# Minibinder design against a PadR N-terminal domain protein

The target is the transcription regulator PadR N-terminal domain-containing protein.

Target sequence: MATDRRASWLKGVLDLLVLSCLTEGESYGYAIAHTLDAAGLGHIKGGTLYPVLNRLEEAGLVRAEFRAAERGPGRRYYRLTDEGRATLRHQSAQWETFQDSVRRVLTTPGGER

Starting binder sequence: SLPSSLRISDEEYEEVFDIAERVVRENGLTDPVEAARAVMEEMRRNGLSKLLAKVQARGLMGPVADFVLQ

This is the structural model for those sequences.
């Protein structure tokens, strides 16, 4: 695991990122994972993503709807609730502050005088 | 709210997706219905019938198969 620290770092922020993927409309599991991978966050396994989606749904931050398909197993679509949008806004601001603090330590750790 | 008997733990989610990925990869499956069926049979074969029942009761077998086929 020494070569891929992204999975470890993502565990602390993945809930927020999943909410962000739903801001422009509803989506489904693979599409969410694909969006995150395209952004450079790496391949996210279903076994990592689905616990997040389940937790967000149980907390009332997203709503899920199963849609049958003419062919294949159908898809479970997720969308933000009003509470989910509010949480996304609040936690995004907190994350920006946190990420700025981390960046400052990494770029000027004890060498600045 | 979801009854506690149907709750799937994080570890159980990981196990379901690990099995599904392996089954699809090892058998070269590309059809979602065939993939879902193969995953279910593998779970039964591995003594995971109670977990499978939870996955099915929550309508997740289709979504699991769809995800891993990509």
């Amino acid at each position: 695991m020494a070569t891929d620290r992204r999975a470890s770092w993502l565990k602390g922020v993945l809930d927020l990122l999943v909410l962000s993927c739903l801001t422009e409309g509803e989506s489904y599991g693979y599409a969410i994972a694909h969006t995150l991978d395209a952004a450079g966050l790496g391949h996210i396994k279903g076994g990592t993503l689905y616990p997040v989606l389940n937790r967000l749904e149980e907390a009332g931050l997203v709503r899920a709807e199963f849609r049958a398909a003419e062919r294949g197993p159908g898809r479970r679509y997720y969308r933000l609730t009003d509470e989910g949008r509010a949480t996304l806004r609040h936690q995004s601001a907190q994350w920006e502050t946190f990420q700025d603090s981390v960046r400052r330590v990494l770029t000027t750790p004890g060498g600045e005088r | 709210s979801l009854p506690s008997s149907l709750r799937i733990s994080d570890e159980e989610y990981e196990e379901v997706f690990d099995i599904a990925e392996r089954v699809v990869r090892e058998n070269g499956l590309t059809d979602p219905v065939e993939a879902a069926r193969a995953v279910m049979e593998e779970m039964r074969r591995n003594g995971l019938s109670k977990l499978l029942a939870k996955v099915q009761a929550r309508g997740l077998m289709g979504p699991v198969a769809d995800f891993v086929l990509q």

All structures and binding outcomes described here are computed predictions, not measurements.

## Phe17Gln

Predicted binding after Phe17Gln is much weaker than with the starting design. In helix 1 of the binder, Phe17 lies against the target's Gly46, Gly47 and Tyr50. With glutamine, the binder has no reliable modelled position on the target. Glycines leave a helix's backbone exposed, and a flexible polar side chain probably covers that surface poorly. The starting sequence remains the working design.

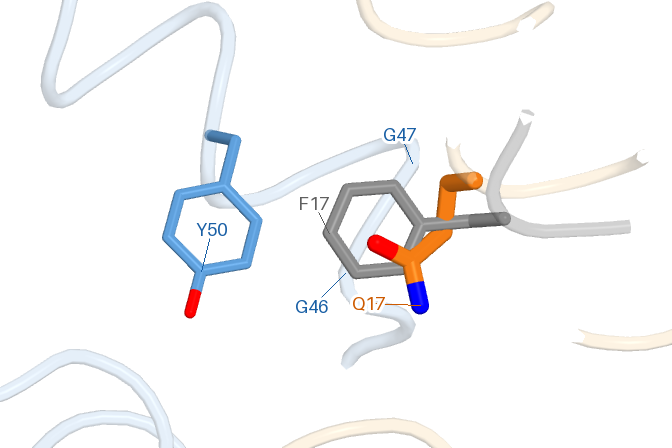
Phe17Gln beside target Gly46, Gly47 and Tyr50, with the old side chain gray, the new one orange and target residues blue. The close-ups each come from a single predicted structure, whose polar contacts are dashed; some don't hold up in repeat predictions, and the text doesn't count them.

## Phe67Met

The complex bearing Phe67Met is likely looser than with the working design. Phe67, in binder helix 4, touches the target's Gly29, Tyr30, Ala33, Lys45, Gly46 and Tyr50. Methionine no longer reaches Gly29 or Lys45, and smaller contacts shift elsewhere. Its flexible chain may fit this hydrophobic site less well, and it is not kept.

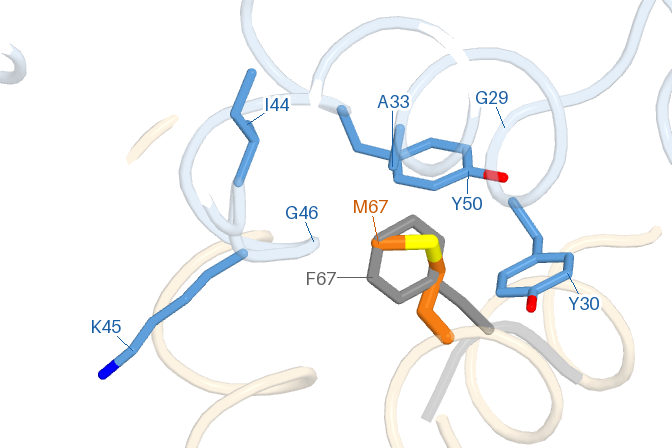
Phe67Met with target Gly29, Tyr30, Ala33, Lys45, Gly46 and Tyr50.

## Phe17Tyr/Phe67Tyr

Given Phe17Tyr/Phe67Tyr, the variant is expected to fall far short of the working design in binding the target. Both rings keep their partners, and Tyr67 adds a hydrogen bond to the backbone of target Ile44, so the contacts do not explain the loss. Burying a hydroxyl can be costly, but this variant alone cannot assign that cost to either position. Neither substitution is kept.

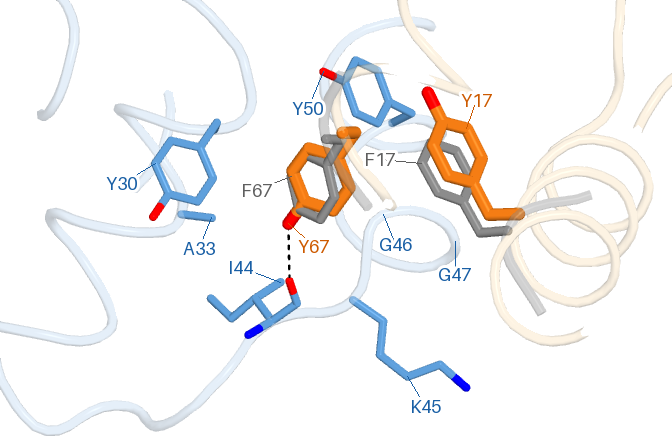
Phe17Tyr/Phe67Tyr with target Tyr30, Ile44, Gly46, Gly47 and Tyr50.

## Phe67Tyr/Gln70Tyr

Set against the working design, Phe67Tyr/Gln70Tyr is about equal in predicted binding. Tyr67 again bonds to the target's Ile44 backbone and now also touches Leu49. At the binder's C-terminus, Tyr70 rests on target Tyr30, as glutamine does. The working design is unchanged, but the tolerance of Tyr67 here points to Phe17Tyr as the likelier cause of the previous loss.

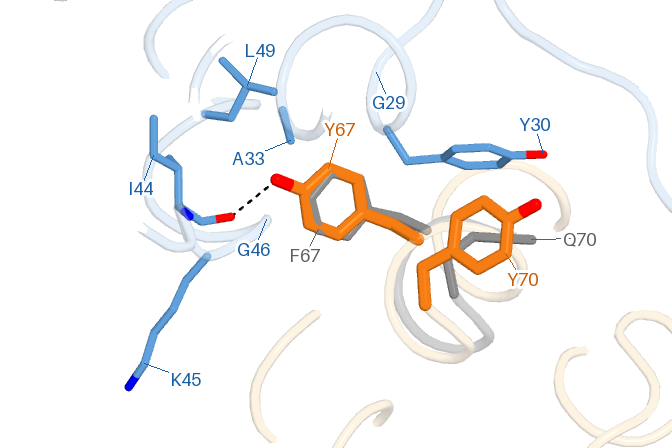
Phe67Tyr/Gln70Tyr with target Gly29, Tyr30, Ala33, Ile44 and Leu49.

## Gly62Lys/Phe67Glu

Gly62Lys/Phe67Glu leads to a large loss of predicted affinity, and the binder can no longer be placed with confidence. In the working design, Gly62 of helix 4 just grazes target Pro73. Lysine may crowd that loop, while glutamate puts a charge into the largely nonpolar site of Phe67. Either could be responsible, and both are discarded.

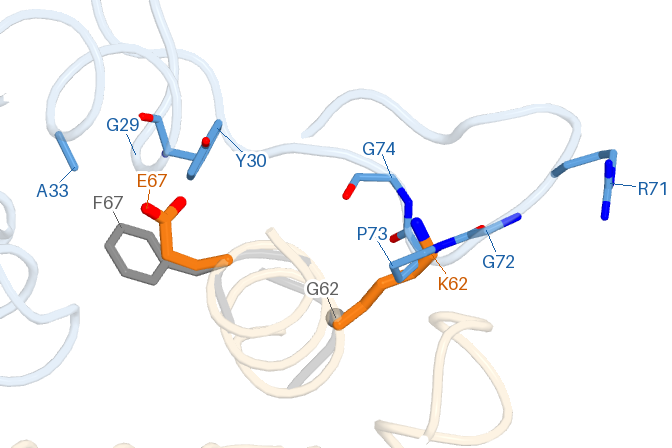
Gly62Lys/Phe67Glu laid onto the earlier design's pose, with target Gly29, Tyr30, Ala33 and Arg71 to Gly74.

## Arg58His/Pro63Asp

With Arg58His/Pro63Asp, predicted target binding is enhanced. In binder helix 3, Arg58 hydrogen-bonds to target Asn54, whereas His58 makes a backbone hydrogen bond with target Arg76. In helix 4, Pro63 only brushes the target's Tyr50 and Arg76. Asp63 hydrogen-bonds to Tyr50 and the Arg76 backbone and lies against Arg75. Binder Leu60 also gains contact with Arg76, and Phe67 with target Leu49.

A carboxylate plausibly suits this arginine-rich strand, although the two substitutions are not tested separately. Both enter the working design.

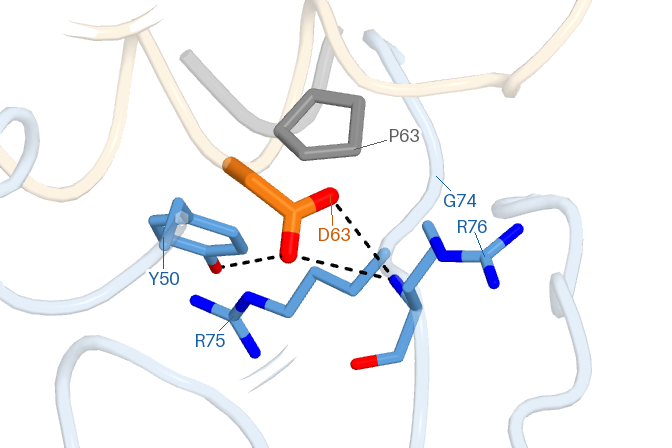
Pro63Asp with target Tyr50, Gly74, Arg75 and Arg76.

## Ile8His/Tyr13His

Binding after Ile8His/Tyr13His is predicted to be much weaker, and the model finds no dependable arrangement for the complex. Ile8, in the binder's N-terminal loop, only skims target Asn54, while Tyr13 in helix 1 covers the target's Tyr50, Pro51 and Asn54. A smaller, more polar ring at 13 may serve that patch poorly, but the change at 8 could also contribute. Neither is kept.

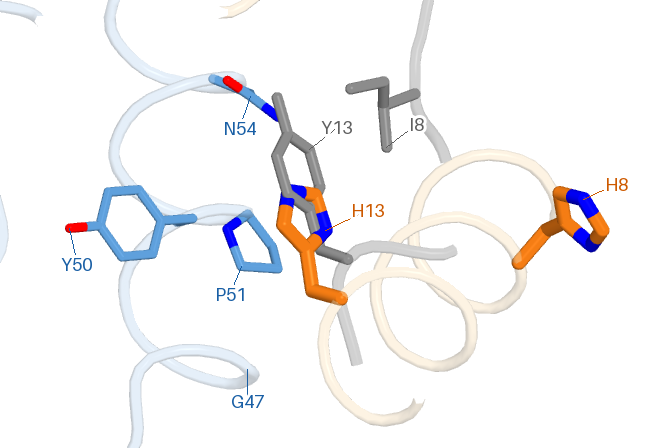
Ile8His/Tyr13His with target Gly47, Tyr50, Pro51 and Asn54.

## Tyr13Trp/Gln70Val

The complex bearing Tyr13Trp/Gln70Val is likely far looser than with the working design. Trp13 still meets target Tyr50 and Pro51 but loses Asn54. Val70 gives up the contact with target Tyr30, and binder Asp66 no longer lies against target Arg75. Both ends of the binding surface are affected, and the pair is dropped.

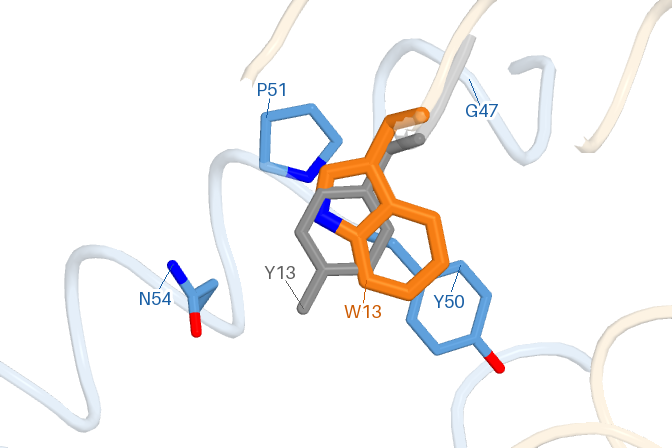
Tyr13Trp with target Gly47, Tyr50, Pro51 and Asn54.

## Tyr13Phe/Phe67Leu

Given Tyr13Phe/Phe67Leu, the variant is expected to roughly equal the working design in binding. Phe13 keeps the target's Tyr50, Pro51 and Asn54, suggesting that the tyrosine hydroxyl is dispensable. Leu67 reaches only target Gly29, Tyr30 and Tyr50. An aromatic ring at 67 therefore seems optional in this setting, and contact area alone does not explain why methionine fares worse. The working design stays as it is.

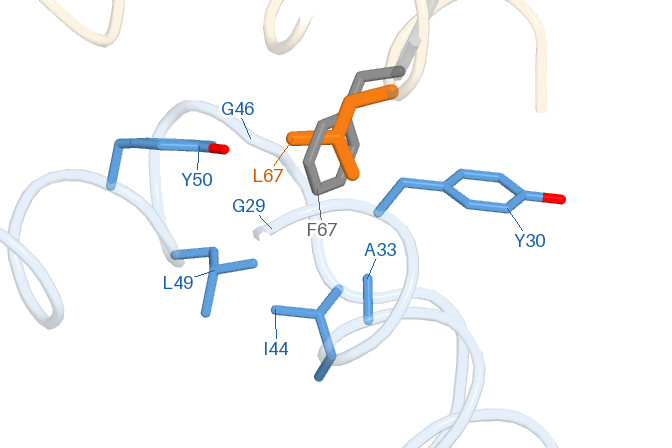
Phe67Leu with target Gly29, Tyr30, Ala33, Gly46, Leu49 and Tyr50.

## Tyr13Trp

Compared with the working design, Tyr13Trp alone is inferior in predicted binding. The indole again misses target Asn54. Binder Glu14 also loses target Gly47, and Asp63 loses its hydrogen bond to target Tyr50, so the larger ring probably disturbs the fit around it. It is not kept. The loss is smaller than with Tyr13Trp/Gln70Val, which suggests that Val70 carries a cost of its own.

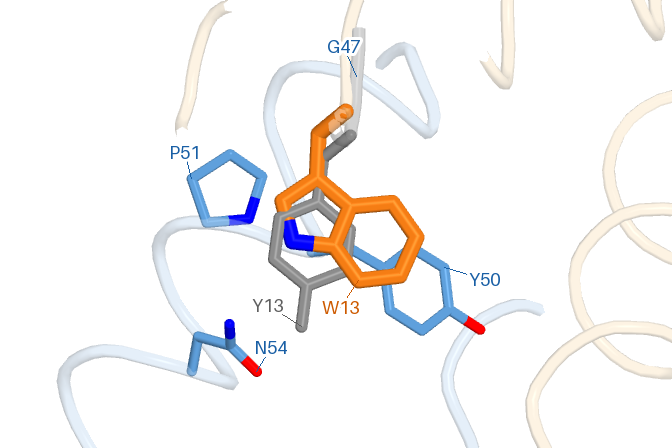
Tyr13Trp with target Gly47, Tyr50, Pro51 and Asn54.

## Phe17Met/Leu60Lys

Phe17Met/Leu60Lys brings a large drop in predicted affinity. Met17 makes no lasting contact with the target, and binder Tyr13 shifts from target Pro51 toward the vacated Gly46 and Gly47. Lys60, in helix 4, keeps target Tyr50 but loses Arg76, and the His58 backbone bond to Arg76 disappears. An uncovered glycine patch and a positive charge near arginine could both matter. Neither substitution is carried forward.

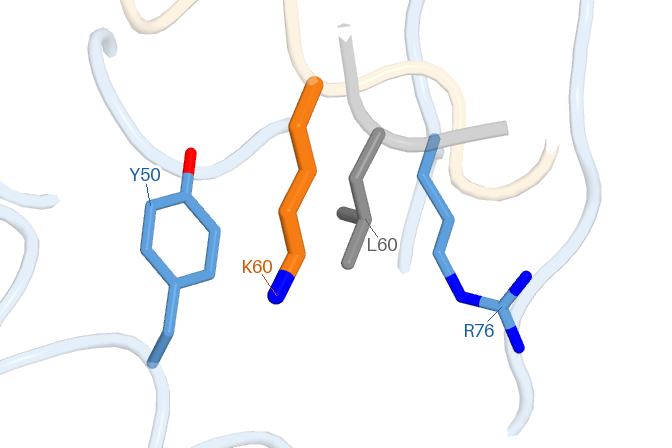
Leu60Lys with target Tyr50 and Arg76.

## Pro32Tyr

With Pro32Tyr, modelled target binding is enhanced. Pro32, in binder helix 2, has only a glancing contact with target Pro73. Tyrosine lies against the target's Gly72 and Pro73 and hydrogen-bonds to the backbone of Pro73 and Gly74. Binder Ala36 and Met61 also come into contact with Pro73. The longer side chain appears to engage this glycine-rich loop better, and Tyr32 joins the working design.

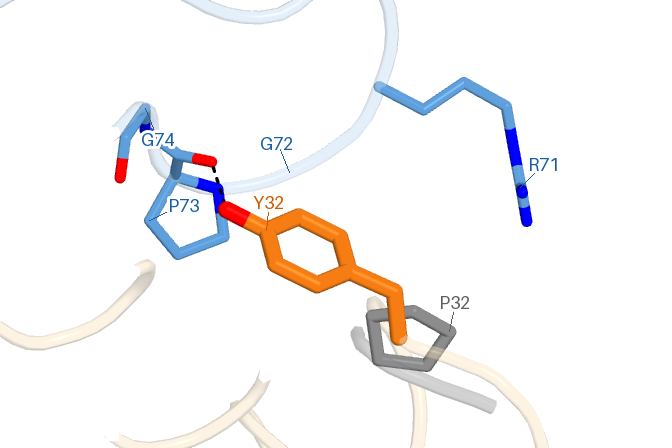
Pro32Tyr with target Arg71, Gly72, Pro73 and Gly74.

## Phe17Leu

Binding after Phe17Leu is predicted to be weaker. Leucine touches target Gly46 but misses Gly47 and Tyr50. Binder Tyr13 loses target Pro51 and Asn54, and Glu14 loses Gly47. New contacts elsewhere, including a backbone bond from binder Gly59 to target Arg76, do not compensate. Hydrophobicity alone seems insufficient to seat helix 1, and Phe17 stays.

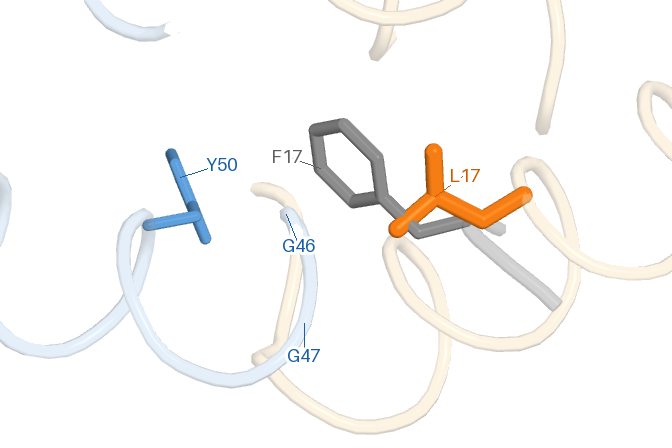
Phe17Leu with target Gly46, Gly47 and Tyr50.

## Phe17Leu/Asp31Gly

The complex bearing Phe17Leu/Asp31Gly is likely much looser than with the working design. Leu17 again touches only target Gly46. Gly31, in the loop before binder helix 2, removes the salt bridge between Asp31 and target Arg71. The loss exceeds that of Phe17Leu alone, suggesting that Asp31 contributes through its charge or by steadying the loop. Both substitutions are discarded.

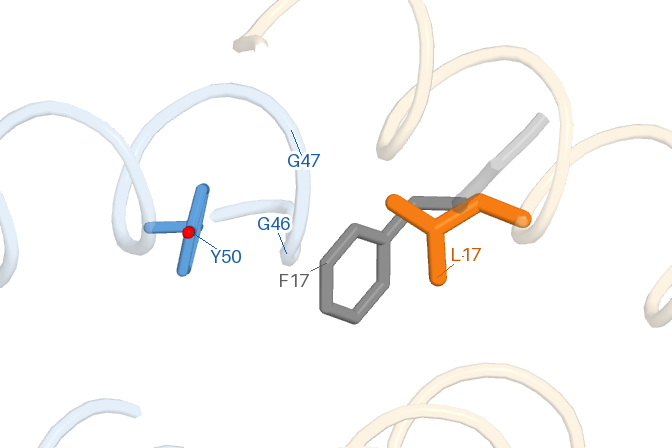
Phe17Leu with target Gly46, Gly47 and Tyr50.

## Gly62Thr

Given Gly62Thr, the variant is expected to bind far less well than the working design. Gly62 sits lightly against the target's Pro73 and Gly74. Threonine makes firmer contact with Pro73, but binder Asp31 and Val33 lose target Arg71, and Tyr32 loses its bond to the Pro73 backbone. The added side chain probably displaces the target loop, which would also fit the Gly62Lys/Phe67Glu result. Glycine is retained.

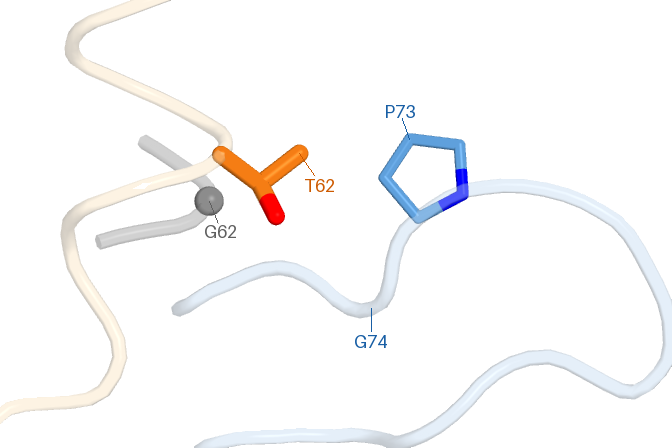
Gly62Thr with target Pro73 and Gly74.

## Phe17His

Set against the working design, Phe17His is markedly inferior in predicted binding. Histidine only grazes target Gly46 and Gly47 and loses Tyr50. As with Met17, binder Tyr13 slides toward the glycines, here giving up target Pro51 and Asn54. A flat ring is apparently not enough if it is smaller and polar, so Phe17 stays.

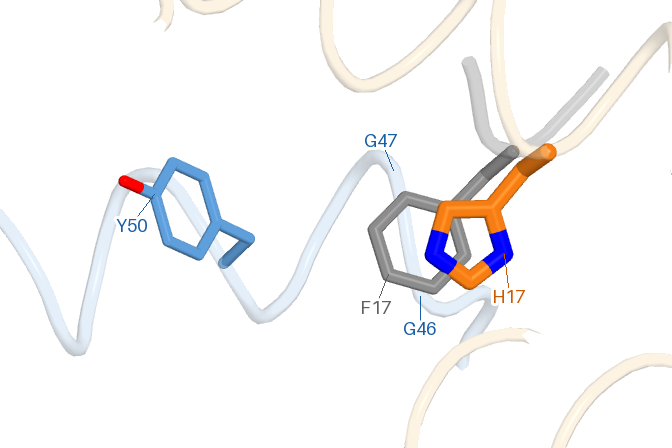
Phe17His with target Gly46, Gly47 and Tyr50.

## Glu14Val/Tyr32Gln

Glu14Val/Tyr32Gln leaves predicted affinity about level. Val14, in helix 1, touches target Gly47 as glutamate does. Gln32 keeps target Pro73 but lacks the Gly72 contact and the backbone hydrogen bonds, and binder Met61 loses Pro73. Either reaching Pro73 matters more than those bonds, or valine offsets their loss. The working design keeps Glu14 and Tyr32.

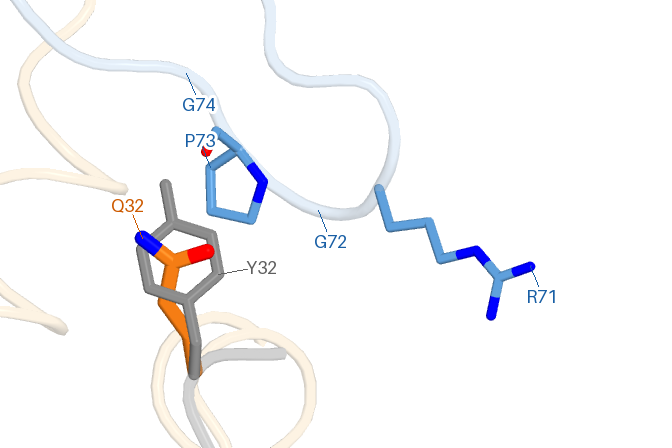
Tyr32Gln with target Arg71, Gly72, Pro73 and Gly74.

## Glu14Thr

With Glu14Thr, predicted target binding is essentially preserved. Threonine makes only faint contact with target Gly47, so neither the length nor the charge of glutamate seems important here. The working design is unchanged.

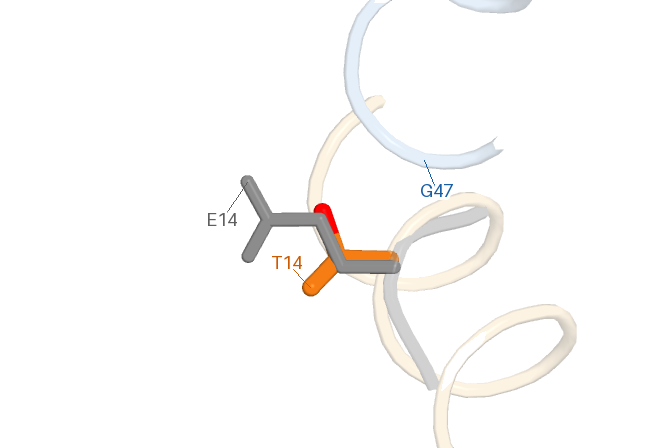
Glu14Thr with target Gly47.

## Leu6Ser/Asp66Tyr

Binding after Leu6Ser/Asp66Tyr is predicted to be stronger. Neither leucine nor serine at 6, in the binder's N-terminal loop, has a persistent target contact. In helix 4, Asp66 forms a salt bridge with target Arg75. Tyr66 gives up that bridge but stays against Arg75 and adds the target's Tyr28 and Tyr30. Broad aromatic contact may be worth more than the ion pair, although a contribution from Ser6 cannot be excluded. Both substitutions are carried forward.

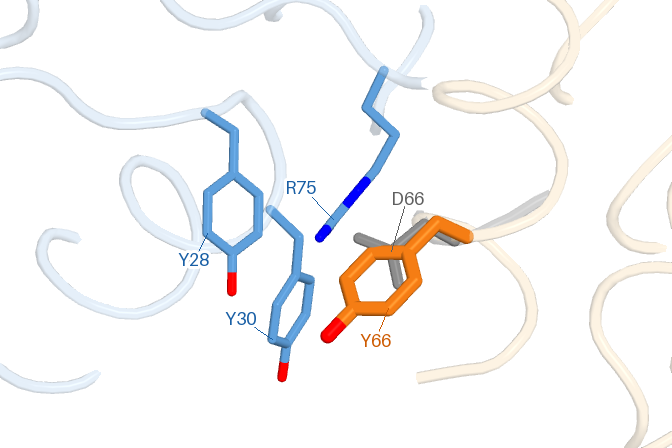
Asp66Tyr with target Tyr28, Tyr30 and Arg75.

## Final design

The best design carries Leu6Ser/Pro32Tyr/Arg58His/Pro63Asp/Asp66Tyr. It is predicted to bind far better than the starting design, with a confidently modelled interface.

Final binder sequence: SLPSSSRISDEEYEEVFDIAERVVRENGLTDYVEAARAVMEEMRRNGLSKLLAKVQAHGLMGDVAYFVLQ

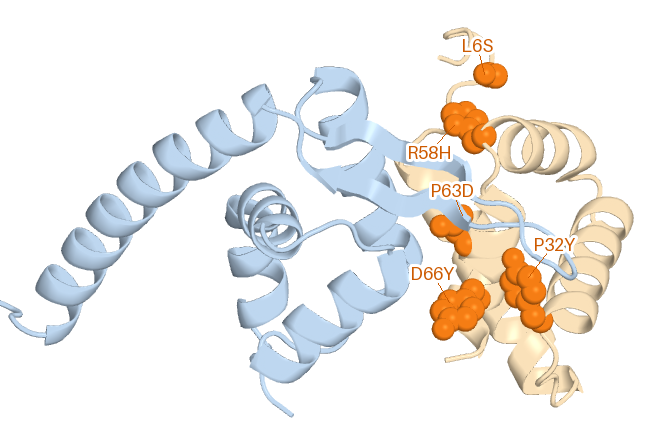
The whole final complex, with the target pale blue, the binder pale orange and side chains that differ from the start as orange spheres.

## What the target wants from a binder

The predictions favor nonpolar cover over the target helix that carries Gly46, Gly47, Tyr50 and Pro51. Binder position 17 needs phenylalanine, since every variant replacing it fares worse. Position 13 suits tyrosine or apparently phenylalanine, while tryptophan is disfavored and histidine is suspect. Position 14 is permissive.

Near target Gly29 and Tyr30, the predictions favor phenylalanine at binder position 67, with tyrosine and leucine tolerated in paired substitutions. Methionine, and probably a charge, should be avoided there. The best design places tyrosine at 66 across target Tyr28, Tyr30 and Arg75, and position 70 seems to benefit from a side chain that reaches Tyr30.

Along the target's Arg71 to Arg76, the favored arrangement has binder Asp31 paired with Arg71, a side chain such as tyrosine at 32 against Pro73, and Asp63, introduced together with His58, bonded to Tyr50 and the Arg76 backbone. Leu60 is best left nonpolar. Position 62 should remain glycine, because added bulk there appears to cost the neighboring loop contacts.